# Mutating a minibinder against a SWIM-type domain-containing protein

The target is a SWIM-type domain-containing protein from Chrysomeloidea: MILRSLDNKMFQKSVVSDLAVEALREAERTYKMTGILEEHILENLYSFFGDNLLSATELLDKCKLIQYTLQEDTRSVYKIITSKEQCTIYDNINFCHCETFRVDVLEKGESFTCKHVLAVKLGKIMNMATKEVVSGAQMVEFLNEQFISLTES

The starting design is a helical minibinder of 90 residues: DKEELIKILEEAVELIEEGKAEEAYELALEFLEKVQTEKFEDPFFTEFALKVGSLLAIQADLLEVGLKEEAKKLGEKYIEKFKEIVKKNQ

Predicted starting complex, target first:
Amino acid sequence: MILRSLDNKMFQKSVVSDLAVEALREAERTYKMTGILEEHILENLYSFFGDNLLSATELLDKCKLIQYTLQEDTRSVYKIITSKEQCTIYDNINFCHCETFRVDVLEKGESFTCKHVLAVKLGKIMNMATKEVVSGAQMVEFLNEQFISLTES
Amino acid sequence: DKEELIKILEEAVELIEEGKAEEAYELALEFLEKVQTEKFEDPFFTEFALKVGSLLAIQADLLEVGLKEEAKKLGEKYIEKFKEIVKKNQ
């Protein structure tokens, strides 16, 4: 198992992607100290995420962000809710259902992620999520909802 | 390749059945990394595979907090559907 993880990391090893992760970690650390995302932090994030950063901040300004967890210290599922859309993002998983993720990330390989995943990462840093504890049955229901579209295509 | 994805999936399912939450989570991450780095021609297959990998990770989380029956129920339908899709393309 560990050896398989190491093999996969060799294929994904990238100085740029490591630096993007470190930029998010620095943003989190700095936000804890100052309560804001300072301009130089935003400039650094923009160098990696481009316009997706702008779109993510715009999304956070108008969305309802809900963090669902089974208990304290477990990994979470996030929902982003606006008047136009609803999106589910799993903690620590770089995947989104949206067309931007399918086209720009999966098909073209031009972006690390979409605005929704980035919005969740930023929302976690800025403590913008409403937290709700849910049962295992409710968690299963959320996940089953994600697969409904696979049967309709 | 797609057969390698099935092998990882089957190992993760076995670890979930055995209650080995941390090991199952690590395999789910390995599955997701392989799907994201390998360029499959069909983006719908890639999307389905990413959903399955996400499902495995959540099953592992359910096991970690002692919700074994919920973990087993979560993926039975969709994991088997993924295997069927891979077999159809052979």

The binder's third helix lies across a largely hydrophobic surface that includes target Tyr90, Phe95, His97, Leu106, Leu143, Phe147 and Leu150. Its second helix reaches target Arg75, Ile93 and Asn94, while its fourth rests along the target helix bearing Val140, Leu143 and Phe147.

All structures and binding effects here are computed, and none comes from an experiment. Each variant is built on the best design so far and compared with it.

## Alanine in place of Glu30

The predicted call for alanine in place of Glu30 is that it does little to binding. This second-helix glutamate has no stable partner, whereas alanine touches target Leu3. That small contact seems to add little, and the starting design stays.

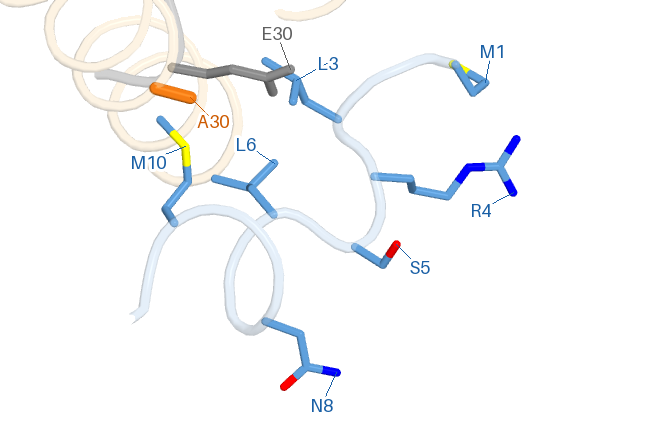
Alanine (orange) in place of Glu30 (gray), with target residues including Leu3 and Leu6 (blue). Only one of the repeated predictions is pictured each time, with dashes for its possible hydrogen bonds; a bond that most other predictions lack is treated as absent in the text.

## Phenylalanine in place of Lys51

With phenylalanine in place of Lys51, the binder is expected to bind far better. The third-helix lysine lies against target Phe95, His97, Phe147 and Leu150, hydrogen bonding to His97 and the Gln146 backbone. Phenylalanine gives up those bonds, keeps the packing and extends it to target Tyr90 and Gln146. A ring probably suits this aromatic pocket better than a charge, which is costly to bury. The mutation is carried forward.

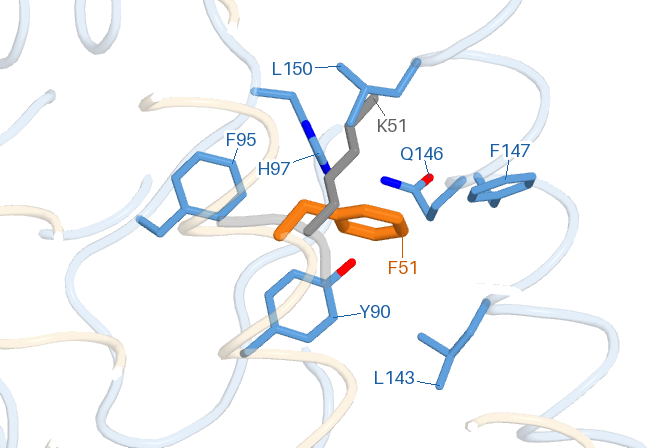
Phenylalanine in place of Lys51, with target Tyr90, Phe95, His97 and Phe147.

## Tryptophan in place of Phe44

The variant with tryptophan in place of Phe44 is predicted to associate about as readily as the best design so far. Phenylalanine makes no lasting contact from this spot early in the third helix, and the larger ring only grazes target Leu150. It is not kept.

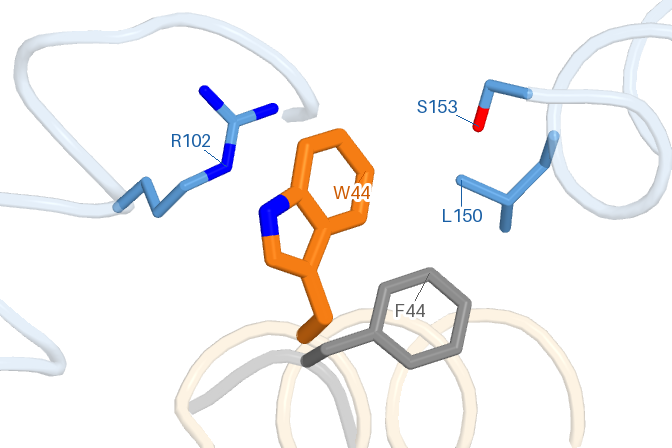
Tryptophan in place of Phe44, with target Arg102 and Leu150.

## Serine in place of Tyr78

Per the model, serine in place of Tyr78 probably impairs recognition of the target. The fourth-helix tyrosine rests on target Phe147, which serine hardly reaches. Contacts gained elsewhere apparently cannot make up for uncovering that ring, so tyrosine stays.

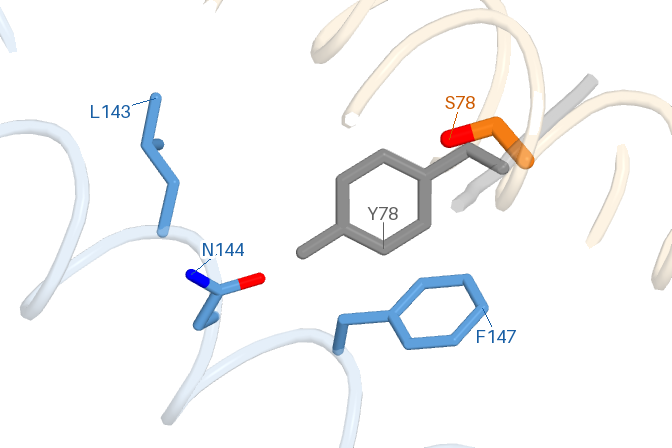
Serine in place of Tyr78, with target Leu143, Asn144 and Phe147.

## Asparagine in place of Leu32

With asparagine in place of Leu32, computed binding is reduced. Leucine, on the second helix, sits against target Gln12 and Ile93, while asparagine merely brushes Ile93. A polar amide is likely a poor partner for that hydrocarbon side chain, and leucine is retained.

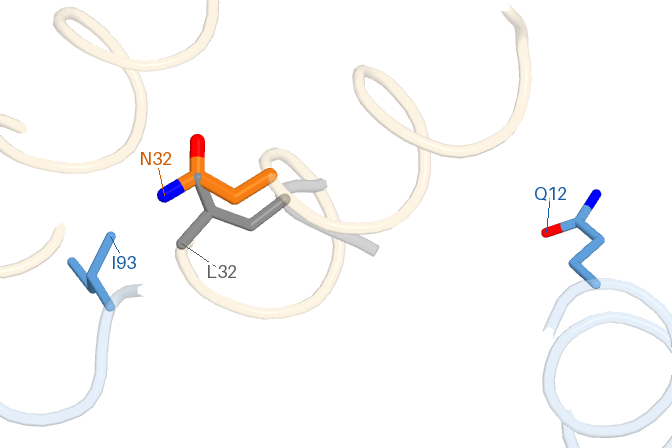
Asparagine in place of Leu32, with target Gln12 and Ile93.

## Phenylalanine in place of Leu62

The prediction for phenylalanine in place of Leu62 is weaker binding. Leucine touches target Leu70, and the ring adds Gly136, Met139 and Val140, while a salt bridge from binder Glu33 to target Lys13 disappears. Wider contact need not mean a better fit: the rigid ring may crowd this site. The mutation is dropped.

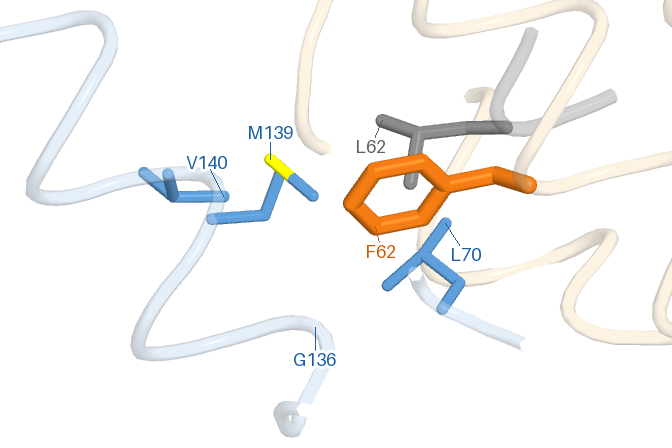
Phenylalanine in place of Leu62, with target Leu70, Met139 and Val140.

## Asparagine in place of Glu47

With asparagine in place of Glu47, the binder is expected to bind far worse. Both side chains meet target Phe95, but binder Phe51 loses contact with target His97. The shorter side chain may support this pocket less well, though the contacts do not explain so large a drop. Glutamate stays.

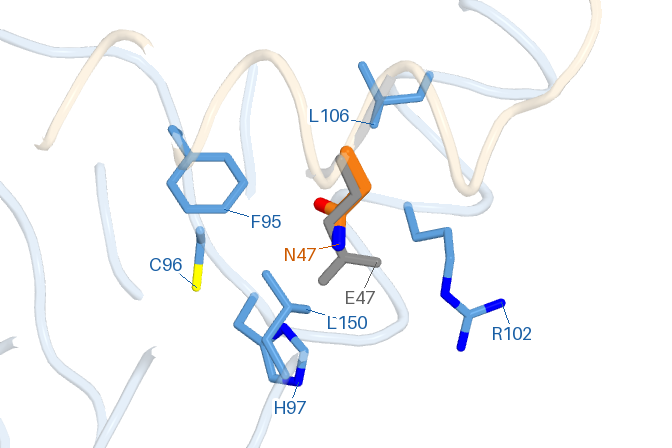
Asparagine in place of Glu47, with target Phe95, His97 and Arg102.

## Histidine in place of Gln36

The variant with histidine in place of Gln36 associates, in the model, about as readily as the best design so far. Glutamine skims target residues 12 to 15 and Asn94. Histidine settles against target Ser14 and Asn94 and hydrogen bonds to the latter's backbone, without evident benefit. It is set aside.

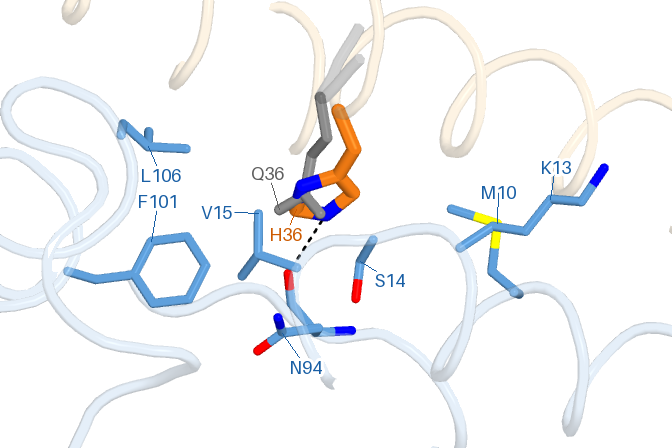
Histidine in place of Gln36, with target Ser14 and Asn94.

## Aspartate in place of Phe44

Per the model, aspartate in place of Phe44 probably enhances recognition. A ring with no regular partner gives way to a carboxylate that forms a salt bridge with target Arg102, and binder Pro43 now touches that arginine too. Since tryptophan changes little here, charge seems more useful than bulk. Asp44 joins Phe51 in the best design so far.

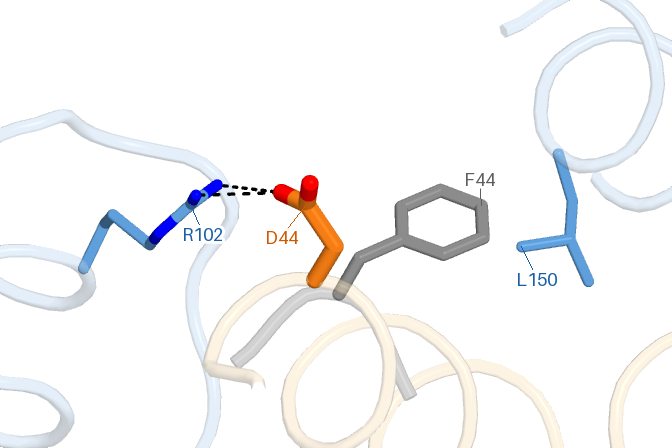
Aspartate in place of Phe44, with target Arg102 and Leu150.

## Glutamine in place of Glu26, lysine in place of Phe48, asparagine in place of Gln59

With glutamine in place of Glu26, lysine in place of Phe48 and asparagine in place of Gln59, computed binding is enhanced. Lysine preserves the ring's contact with target Leu150 and reaches Ser153, hydrogen bonding to its backbone. Binder position 26 loses a faint contact with target Lys9, and position 59 still only grazes target Leu143. Lysine offers the most visible explanation, but no mutation is tested alone. All three are carried forward.

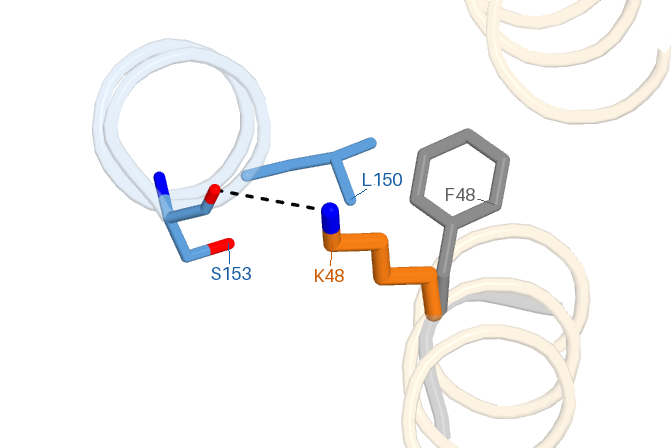
Lysine in place of Phe48, with target Leu150 and Ser153.

## Lysines in place of Glu47 and Glu64, glycine in place of Val65

For lysines in place of Glu47 and Glu64, with glycine in place of Val65, the predicted call is little change. Binder Lys47 loses the salt bridge that glutamate now makes with target Arg102, but keeps Phe95 and adds His97. Binder Lys64 gains hydrogen bonds to target Gln71 and Asp73, yet approaches the like-charged Arg75. Glycine nearly lets go of target Leu70. Gains and losses may cancel, and none of the mutations is kept.

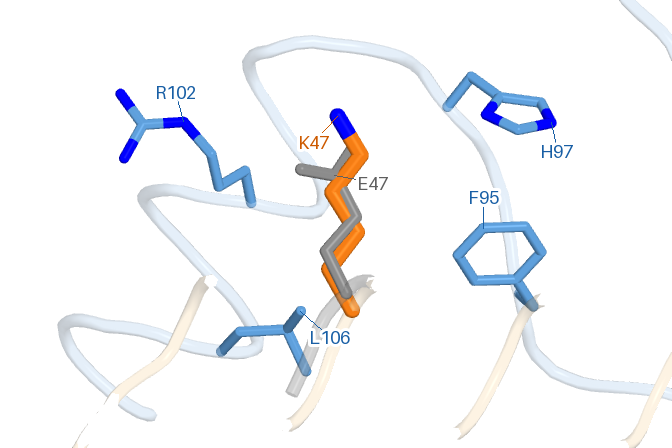
Lysine in place of Glu47, with target Phe95, His97 and Arg102.

## Leucine in place of Ile58

With leucine in place of Ile58, the binder is expected to bind about the same. Both isomers nestle among target Val77, Tyr90, Met139 and Leu143, and leucine also reaches Phe142. This hydrophobic patch appears to accept either shape. Isoleucine stays.

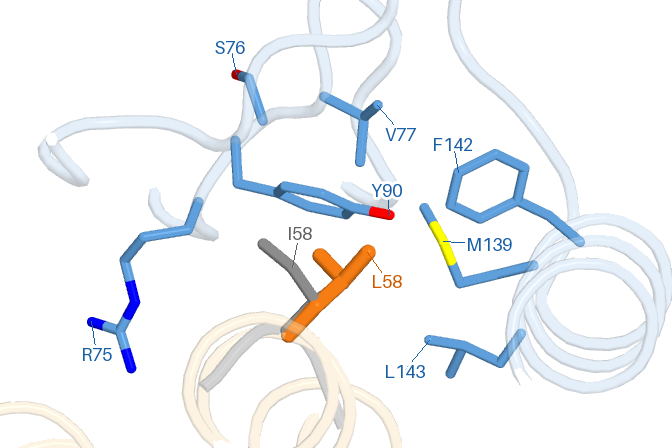
Leucine in place of Ile58, with target Val77, Tyr90, Met139 and Phe142.

## Tyrosine in place of Glu22, alanine in place of Lys48, valine in place of Leu62

The variant with tyrosine in place of Glu22, alanine in place of Lys48 and valine in place of Leu62 is predicted to associate less readily than the best design so far. Tyrosine forfeits a salt bridge to target Arg75, alanine loses target Ser153 and most contact with Leu150, and valine no longer reaches target Leu143. Any of these could contribute, and the set is discarded.

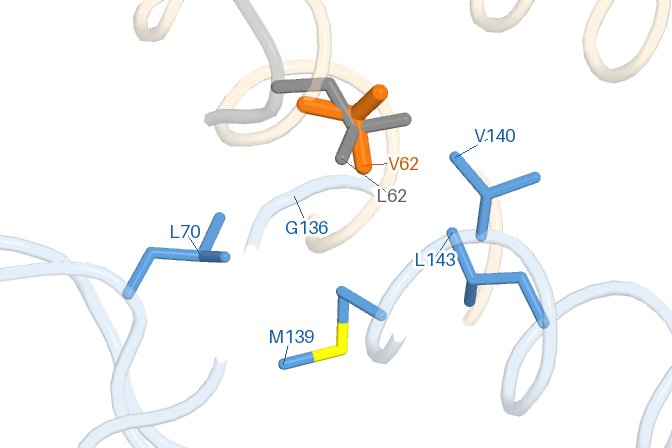
Valine in place of Leu62, with target Met139, Val140 and Leu143.

## Methionine in place of Glu47

Per the model, methionine in place of Glu47 probably leaves recognition intact. It keeps contact with target Phe95 and trades the Arg102 salt bridge for packing against His97, Arg102 and Leu106. Taken with the asparagine and lysine variants, this suggests that length matters more here than charge. Glutamate is retained.

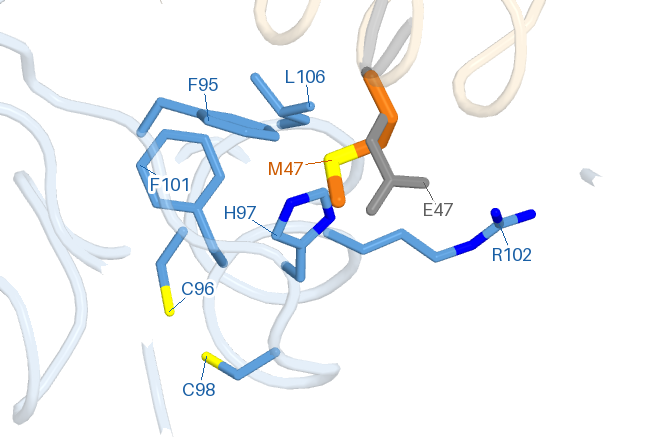
Methionine in place of Glu47, with target Phe95, His97, Arg102 and Leu106.

## Asparagine in place of Glu33

With asparagine in place of Glu33, computed binding is essentially unaltered. Glutamate has no persistent partner in the best design so far, and asparagine only brushes target Lys13, so little seems to be at stake. The mutation is not kept.

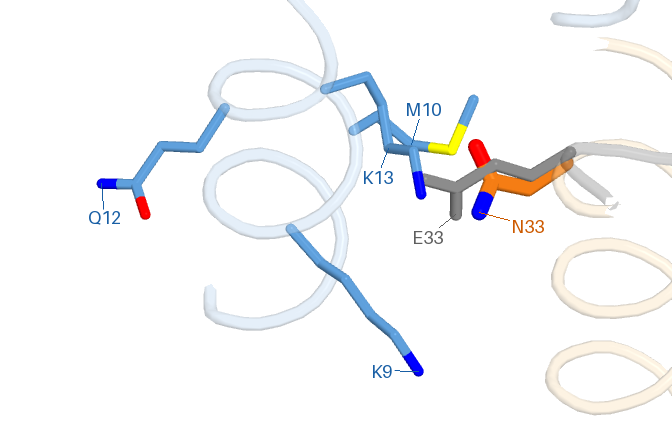
Asparagine in place of Glu33, with target Gln12 and Lys13.

## Alanine in place of Leu50, glutamate in place of Phe51, arginine in place of Lys81

For alanine in place of Leu50, glutamate in place of Phe51 and arginine in place of Lys81, the prediction is reduced binding. Alanine loses target Leu106, and arginine loses target Leu150. Glutamate hydrogen bonds to target His97 but gives up Gln146. Returning a charge to the aromatic pocket is a plausible cost, though the effects cannot be separated. The set is dropped.

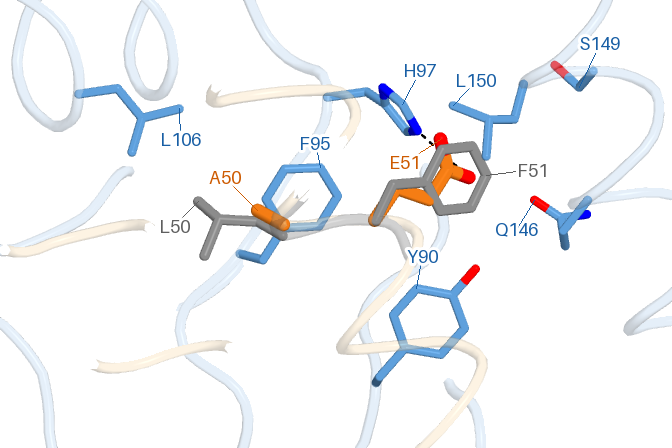
Glutamate in place of Phe51 and alanine in place of Leu50, with target Phe95, His97 and Leu106.

## Methionine in place of Leu67

With methionine in place of Leu67, the binder is expected to bind much as before. This loop residue extends its contact from target Gly136 to Ala137 and Val140, while binder Lys48 loses its hydrogen bond to target Ser153. The changes may offset each other, and leucine stays.

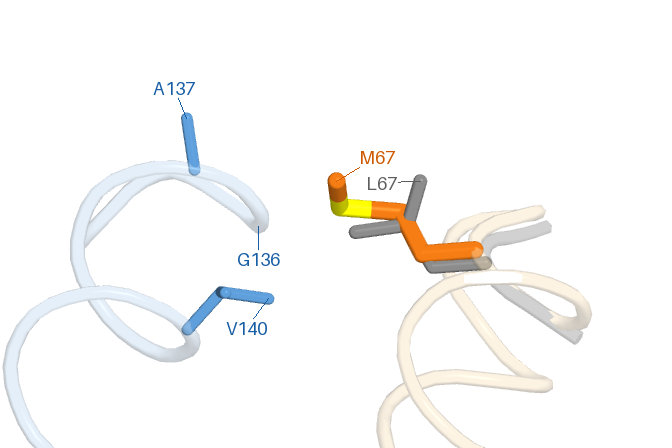
Methionine in place of Leu67, with target Gly136, Ala137 and Val140.

## Methionine in place of Glu47, serine in place of Glu64, glycine in place of Lys81

The variant with methionine in place of Glu47, serine in place of Glu64 and glycine in place of Lys81 is modelled as associating about as readily as the best design so far. Methionine again swaps a salt bridge for broader packing. Serine loosens contact with target Thr74, and glycine loses target Leu150 and Thr151 and scarcely meets Phe147. These losses seem tolerable in this combination, but nothing is carried forward.

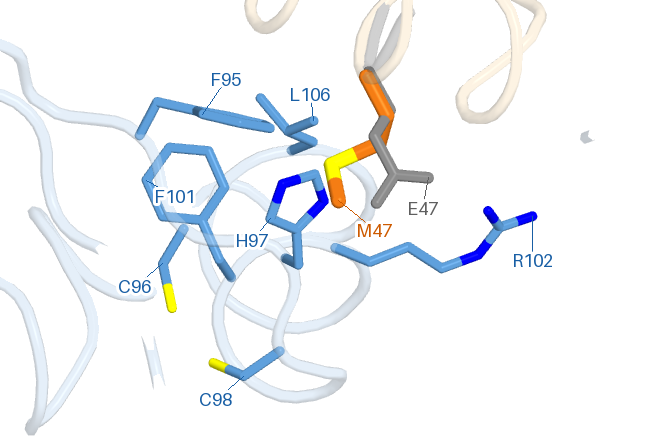
Methionine in place of Glu47, with target Phe95, His97, Phe101 and Arg102.

## The resulting design

The best design overall is: DKEELIKILEEAVELIEEGKAEEAYQLALEFLEKVQTEKFEDPDFTEKALFVGSLLAINADLLEVGLKEEAKKLGEKYIEKFKEIVKKNQ

It carries Gln26, Asp44, Lys48, Phe51 and Asn59, and is predicted to bind far better than the starting design, with a confidently modelled interface.

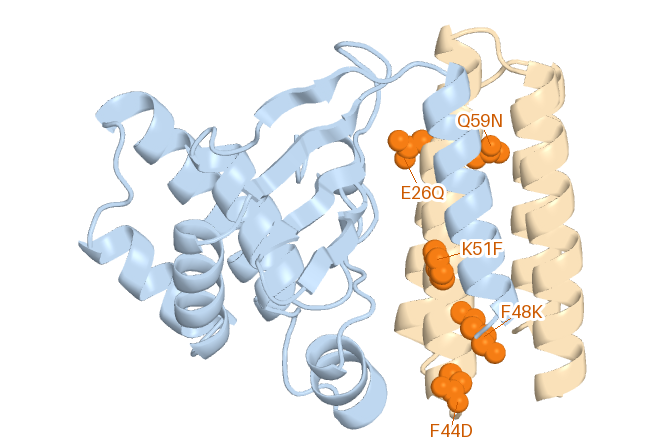
The final complex, with the target pale blue, the binder pale orange and the mutated side chains as orange spheres.

## What this target wants from a binder

The predictions favor a hydrophobic center on the binder's third helix, above all phenylalanine at position 51 against target Phe95, His97 and Leu150. Nearby, binder position 47 appears to need a long side chain, whether glutamate or methionine, and position 58 accepts isoleucine or leucine. On the flanking helices, the predictions favor binder Leu32 against target Ile93 and binder Tyr78 against target Phe147.

Around that center, they favor acidic residues near the target's arginines. Binder Asp44 is preferred to phenylalanine, although in the final design binder Glu47 holds the salt bridge to target Arg102. Binder Glu22 and Asp61 pair with target Arg75. Binder Lys48, reaching target Ser153, is supported only as part of a group of mutations.

The predictions argue against short polar residues at binder positions 32, 47 and 78, phenylalanine at 62, and probably either charge at 51. Extra contacts at binder positions 30, 36 and 67 bring no clear predicted gain.